Biochemist: The target is a MaoC-like domain-containing protein from Chloroflexota, possibly just one domain of it. The site is largely helical and mixes acidic and basic side chains with exposed rings. How does a nanobody cover those rings without stranding the charges beside them?

The target sequence is: MTIIKEIGDKLPELHKQVTQEQIERYAHASGDFNPIHLDPEFAKLSSFGRIVAHGMLILSFLSEMLTTSFGQSWLENGRLKVRFRSPVHPDDVVTAFGSVTKVTDTDKGHHVACVIGCRNQNGEVVISGEASLYPNSE

The starting nanobody is: QVQLVESGGGLVQPGRSLRLSCAASGYSVSRYAMAWYRQAPGKQRELVASIFRTGLIAYADSVKGRFTISRDNGKNTVYLQMNSLKPEDTAVYYCNVIGHNYWGQGTQVTVSS

Co-folded model of the target and the binder:
Amino acid sequence: MTIIKEIGDKLPELHKQVTQEQIERYAHASGDFNPIHLDPEFAKLSSFGRIVAHGMLILSFLSEMLTTSFGQSWLENGRLKVRFRSPVHPDDVVTAFGSVTKVTDTDKGHHVACVIGCRNQNGEVVISGEASLYPNSE
Amino acid sequence: QVQLVESGGGLVQPGRSLRLSCAASGYSVSRYAMAWYRQAPGKQRELVASIFRTGLIAYADSVKGRFTISRDNGKNTVYLQMNSLKPEDTAVYYCNVIGHNYWGQGTQVTVSS
Repeated sequence: MTIIKEIGDKLPELHKQVTQEQIERYAHASGDFNPIHLDPEFAKLSSFGRIVAHGMLILSFLSEMLTTSFGQSWLENGRLKVRFRSPVHPDDVVTAFGSVTKVTDTDKGHHVACVIGCRNQNGEVVISGEASLYPNSE
Repeated sequence: QVQLVESGGGLVQPGRSLRLSCAASGYSVSRYAMAWYRQAPGKQRELVASIFRTGLIAYADSVKGRFTISRDNGKNTVYLQMNSLKPEDTAVYYCNVIGHNYWGQGTQVTVSS
């Protein structure tokens, strides 16, 4: 049984290839049809120069990693604070990562804080942030 | 200059079919995303069907299994085949280039017994 409970413990990394079809599925599901995500000619003229994925699509990879790491406790009481650092483009490979930075005993139970983020295939940080929760006592 | 011209609307009985067409100019229907929206009186405009650049197709739940979106690159035209029409489908139907403010004038579909 792998339990993430000590300072320095690493969360299992999650690797995702971002495709244009995935971006389109997210656009439909979310209703976010901004042409920066869908129209290559519009994106070419933008400051990004290329289509970019929705920030919330990329954030979902962090949510998936945290759910995989902490299970139902993440869903029930997780807290997440992030900053978007760099764009993600179609066909990028995004890696979600994190490690435990603080463990505290409180009157509500055992509290864990993590530094987390996403990086692309070139090692550029896409998302940086922090996560915290009260994981199950195992 | 992008122009979209919808056609094919009309008055039909419940259970019947209609095919709507959206003829485009100044914009290639095969390279970008296209959608059909509808607006019934007193209601907000709602997305009905989408066809995306990758070929991904999506439908509103209320029309799945009854409506089919398609495109004909040779005619630069997007279609909405509407089968098993219901009174609830009564609306003005609009063609749109997804993510852009390019709309046609709309075509009225009325389903009434």

Structural biologist: Every structure here, and every gain, loss or tie, is a computational estimate rather than a measurement. Numbering runs sequentially along each chain, not by an antibody scheme. At the outset, the binder's CDR2 lies against target Gln20, Glu24, Arg25 and His28, while its CDR3 reaches Phe33, Pro35, Asp39 and Phe42.

Biochemist: How does p.Ser50Ala, in CDR2, stack up against the starting design?

Structural biologist: Far behind it in predicted binding. Ser50 only grazes target His28, but alanine makes no lasting contact, and binder Phe52 loses His28 too. The hydroxyl may help organize this corner, so serine stays.

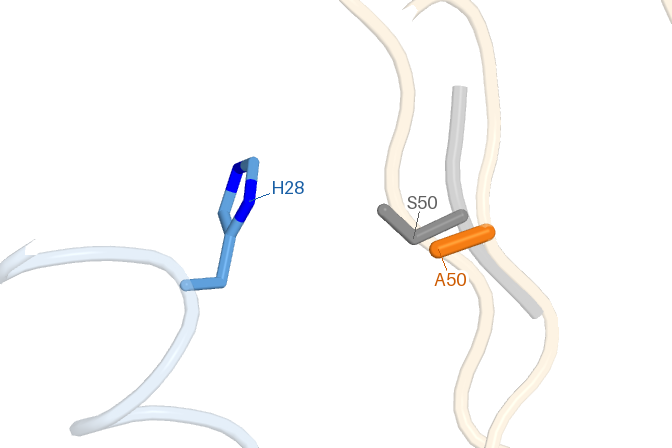
p.Ser50Ala beside target His28, with the old side chain in gray, the new one in orange and target residues in blue. In every panel, a dashed line is a polar contact in that particular model; only those that persist from model to model count as bonds in the text.

Biochemist: Does p.Ala58Tyr, also in CDR2, compromise binding?

Structural biologist: No, it's a predicted improvement. Both residues rest against target His28, but a ring can presumably cover more of the imidazole than a methyl group can. This becomes the working design, the one each new step builds on and is compared with.

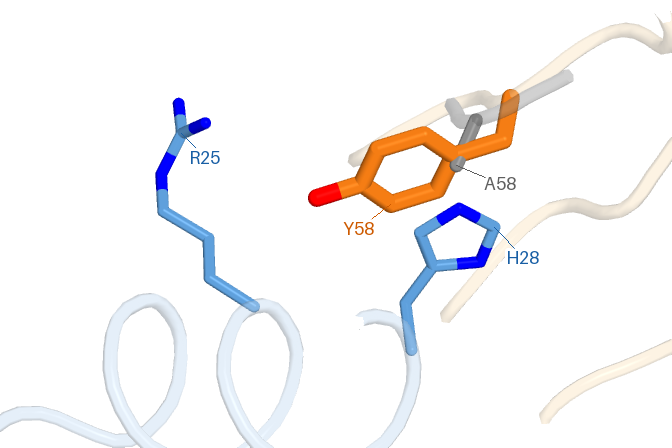
p.Ala58Tyr with target Arg25 and His28.

Biochemist: What is the expected outcome of p.Phe52Trp with p.Thr54Gln?

Structural biologist: Probably much diminished binding. Binder Phe52 sits against target Glu24, His28, Phe33 and Leu38, while Thr54 touches Gln20 and hydrogen-bonds to Glu24. With both enlarged, no reliable pose emerges. Crowding is plausible, but I can't blame either mutation alone.

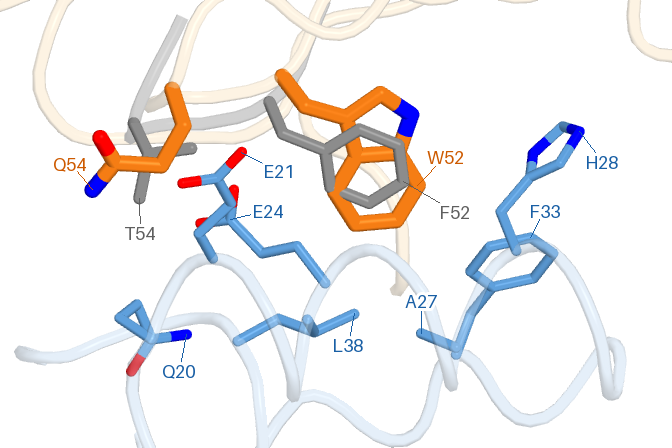
p.Phe52Trp and p.Thr54Gln near target Gln20, Glu24, His28 and Phe33.

Biochemist: Would p.Gly99Phe, in CDR3, compromise the binder's hold?

Structural biologist: Yes, the predicted hold weakens. Glycine just brushes target Phe33 and Pro35. The new ring settles against Phe33, but binder His100 loses Pro35, suggesting that the bulk shifts the loop.

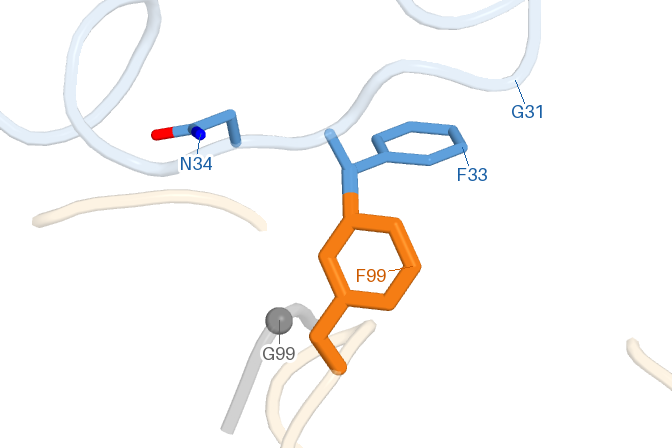
p.Gly99Phe near target Gly31, Phe33 and Asn34, with the old binder laid onto the new pose.

Biochemist: How does p.Thr54Arg with p.Tyr58Leu stack up against the working design?

Structural biologist: Behind it, by prediction. Arg54 keeps target Gln20 but gives up threonine's hydrogen bonds to Glu24, and binder Arg53 loses Gln20. Leu58 touches target Arg25 as well as His28. Elsewhere, binder Leu47 and Ser50 engage His28, and Leu56 reaches target Glu21. These additions apparently don't repay the losses, though the two mutations can't be separated.

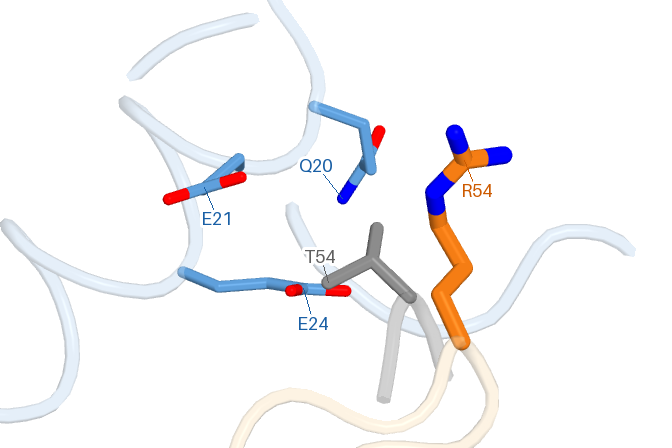
p.Thr54Arg with target Gln20, Glu21 and Glu24.

Biochemist: Does p.Leu56Gly, in CDR2, compromise binding?

Structural biologist: Yes, severely in the prediction. Leucine lies against target Glu24 and Arg25, whereas glycine holds on to nothing. Charged side chains have nonpolar stems, and covering those is probably leucine's contribution.

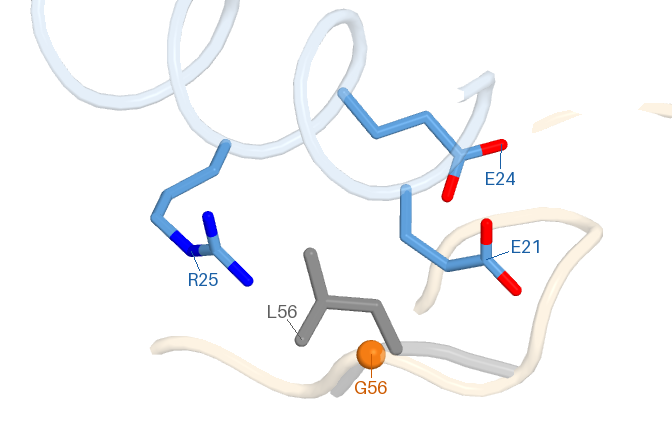
p.Leu56Gly with target Glu21, Glu24 and Arg25.

Biochemist: What is the expected outcome of p.Phe52Tyr with p.His100Tyr?

Structural biologist: Probably improved binding, and both join the working design. Tyr52 keeps only target Glu24, dropping His28, Phe33 and Leu38. In CDR3, Tyr100 preserves histidine's contact with target Pro35 and its hydrogen bond to Asp39, but loses Phe42. The contacts don't explain the gain, and neither mutation can claim it alone.

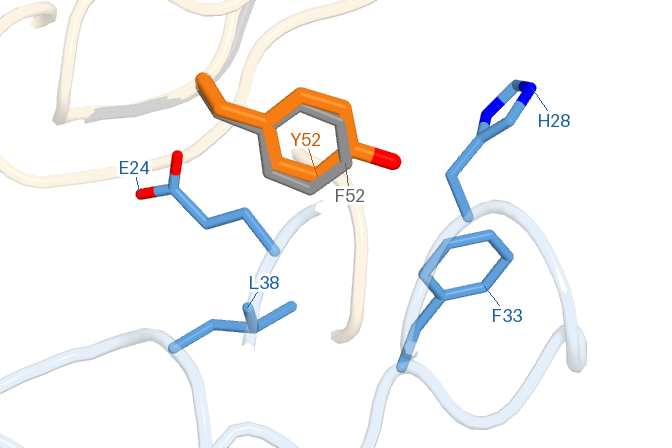
p.Phe52Tyr with target Glu24, His28, Phe33 and Leu38.

Biochemist: Would p.Arg53Tyr with p.Tyr58Lys compromise the hold?

Structural biologist: Yes, likely by a wide margin, as the model finds no convincing pose. In the working design, Arg53 of CDR2 hydrogen-bonds to target Gln20, lies against Pro40 and makes a backbone hydrogen bond with Glu24. Tyrosine may not reproduce that flexible reach, while Lys58 replaces the ring on target His28 with a positive charge near Arg25. Either could be responsible.

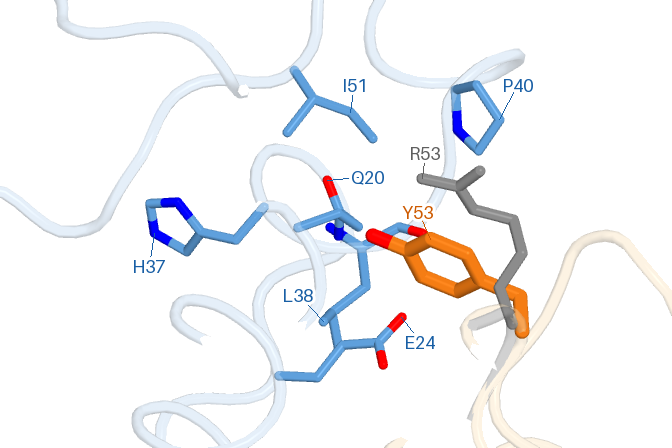
p.Arg53Tyr near target Gln20, Glu24 and Pro40, with the variant laid onto the earlier design's pose.

Biochemist: How does p.Tyr52Ile stack up?

Structural biologist: Far behind in predicted binding. Tyrosine lies against target Glu24, but with isoleucine the complex has no dependable arrangement. A branched hydrophobe seems a poor substitute for a flat ring here.

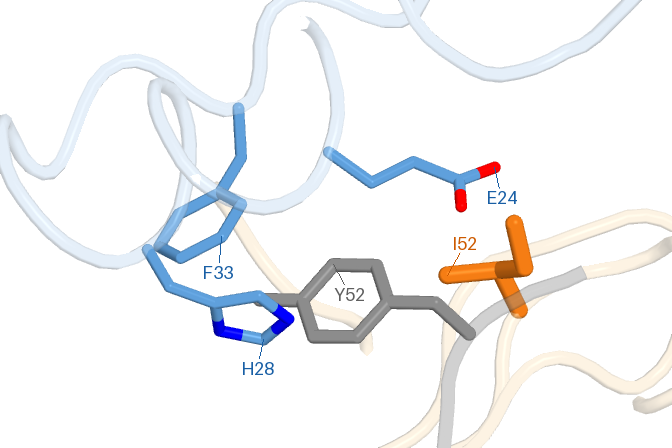
p.Tyr52Ile with target Glu24, His28 and Phe33.

Biochemist: Does p.Thr54Lys compromise binding?

Structural biologist: Yes, heavily, according to the model. Threonine touches target Gln20 and hydrogen-bonds to Glu24 through both backbone and side chain; lysine yields no trustworthy pose. Although a cation looks attractive beside glutamate, this position probably needs a short hydrogen-bond donor. That also fits the earlier glutamine and arginine variants.

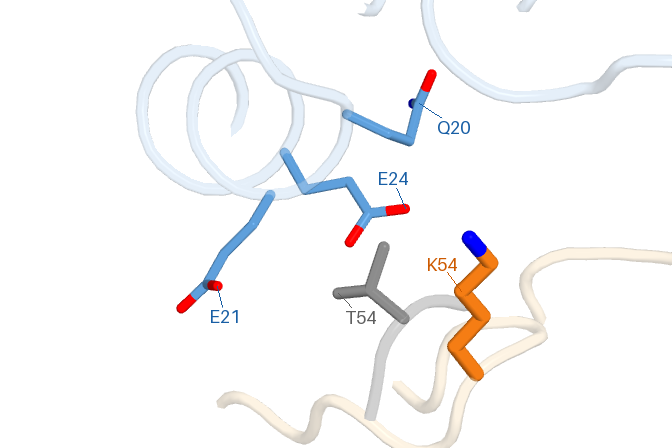
p.Thr54Lys with target Gln20, Glu21 and Glu24.

Biochemist: What is the expected outcome of p.Tyr52Gln?

Structural biologist: Probably greatly diminished binding. The ring that rests on target Glu24 gives way to a flexible amide, and again the pose is uncertain. Polarity seems no more able than hydrophobicity alone to replace a ring of this size.

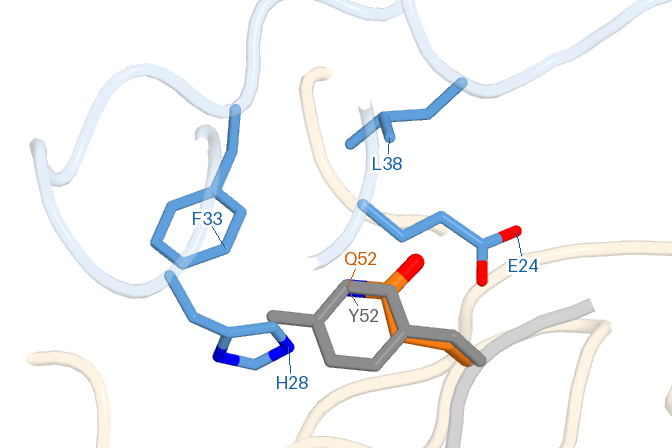
p.Tyr52Gln with target Glu24, His28, Phe33 and Leu38.

Biochemist: Would p.Tyr58Asp compromise the hold?

Structural biologist: Yes, the predicted hold is far weaker. Aspartate still touches target His28, but binder Arg53 loses its packing and hydrogen bond with target Gln20. A small carboxylate is costly to strip of water and covers little of the histidine, which may unsettle the whole loop.

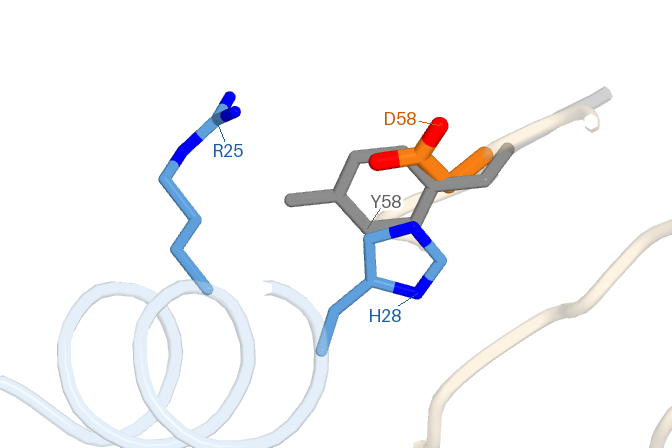
p.Tyr58Asp with target Arg25 and His28.

Biochemist: How does p.Arg31Ser with p.Tyr52Phe stack up?

Structural biologist: Roughly level in predicted binding, so the working design stands. Arg31, in CDR1, lies against target Asp39 and Glu41 and forms a salt bridge with Asp39; serine merely skims Pro40. Meanwhile, Phe52 keeps target Glu24 and regains His28 and Leu38. The effects may cancel, or both may be small.

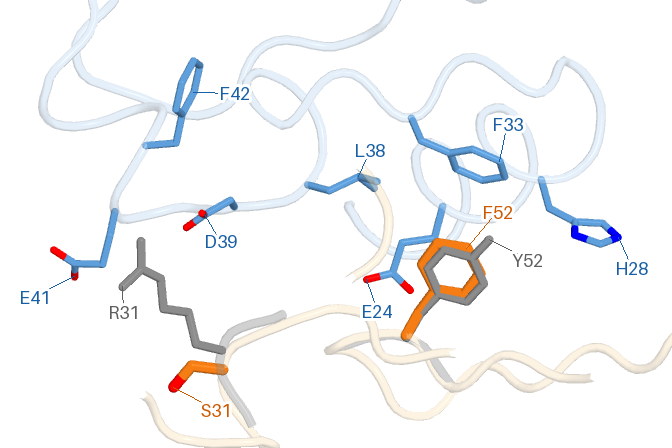
p.Tyr52Phe and p.Arg31Ser with target Glu24, His28, Leu38, Asp39 and Glu41.

Biochemist: Does p.Leu56Arg compromise binding?

Structural biologist: Yes, the predicted loss is large. Arginine gains a salt bridge with target Glu21, but gives up leucine's contact with Glu24 and brings its charge close to Arg25. Binder Tyr52 picks up target Leu38, yet Arg31 loses its bridge to Asp39 and Tyr100 loses Pro35. Repulsion and a shifted pose plausibly outweigh the new ion pair.

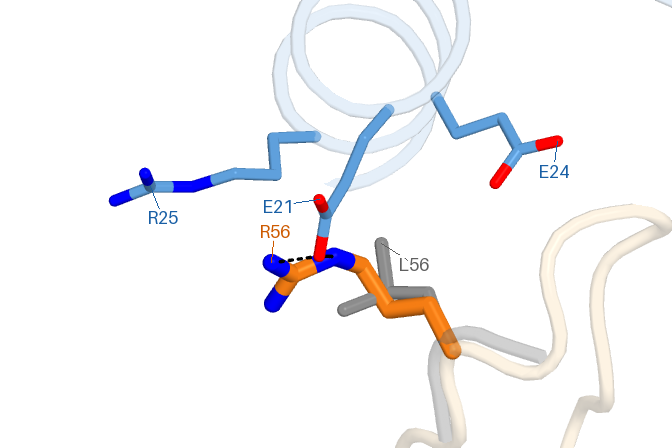
p.Leu56Arg with target Glu21, Glu24 and Arg25.

Biochemist: What is the expected outcome of p.Tyr58Trp?

Structural biologist: Probably diminished binding. Tryptophan rests on target His28, as tyrosine does, and even adds a hydrogen bond to it. The contacts don't account for the decline; perhaps the larger ring fits less comfortably.

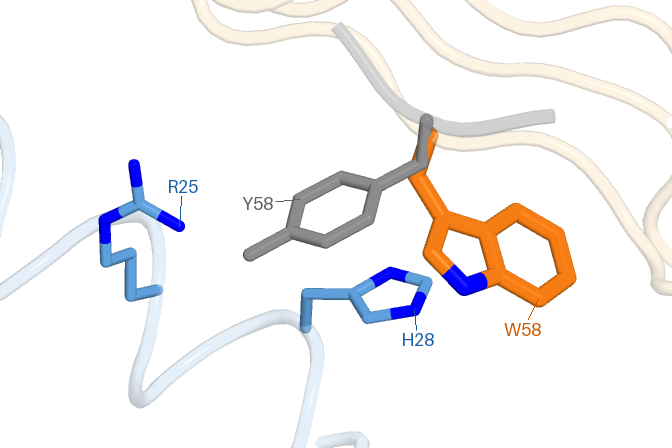
p.Tyr58Trp with target Arg25 and His28.

Biochemist: Which design comes out best overall?

Structural biologist: The one carrying p.Phe52Tyr, p.Ala58Tyr and p.His100Tyr. Its predicted binding is far better than the starting design's, and its interface is modelled with confidence.

Its sequence is: QVQLVESGGGLVQPGRSLRLSCAASGYSVSRYAMAWYRQAPGKQRELVASIYRTGLIYYADSVKGRFTISRDNGKNTVYLQMNSLKPEDTAVYYCNVIGYNYWGQGTQVTVSS

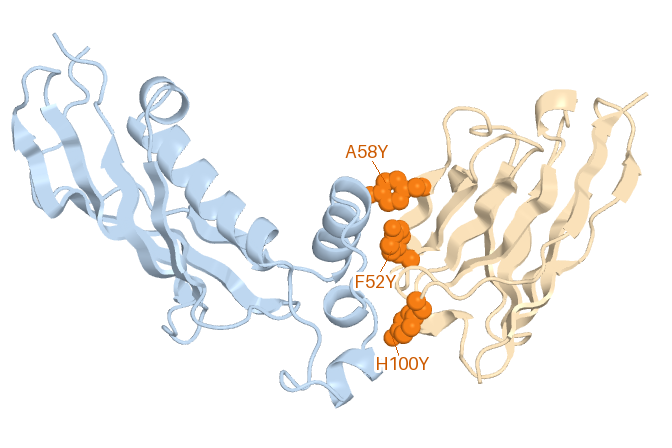
The whole final complex, with the target in pale blue, the binder in pale orange and the side chains that differ from the start as orange spheres.

Biochemist: So what does this target want from a binder?

Structural biologist: The predictions favor a closely fitted CDR2. That means small Ser50, tyrosine or perhaps phenylalanine at 52, and short, hydrogen-bonding Thr54 at target Glu24. It also means nonpolar Leu56 across target Glu24 and Arg25, and Tyr58 against His28. Binder Arg53 reaches target Gln20 and Pro40, though its contribution is never isolated.

In CDR3, they favor keeping Gly99 small, between Ile98 on target Phe33 and Tyr100 on Pro35. Binder Tyr100, Tyr32 and Arg31 supply polar partners for target Asp39, although Arg31 may be replaceable.

They argue against long side chains at binder position 54, glycine or arginine at 56, isoleucine or glutamine at 52, and aspartate or tryptophan at 58. At this site, an extra salt bridge or hydrogen bond is no guarantee of better predicted binding, and preserving the existing fit appears to matter more.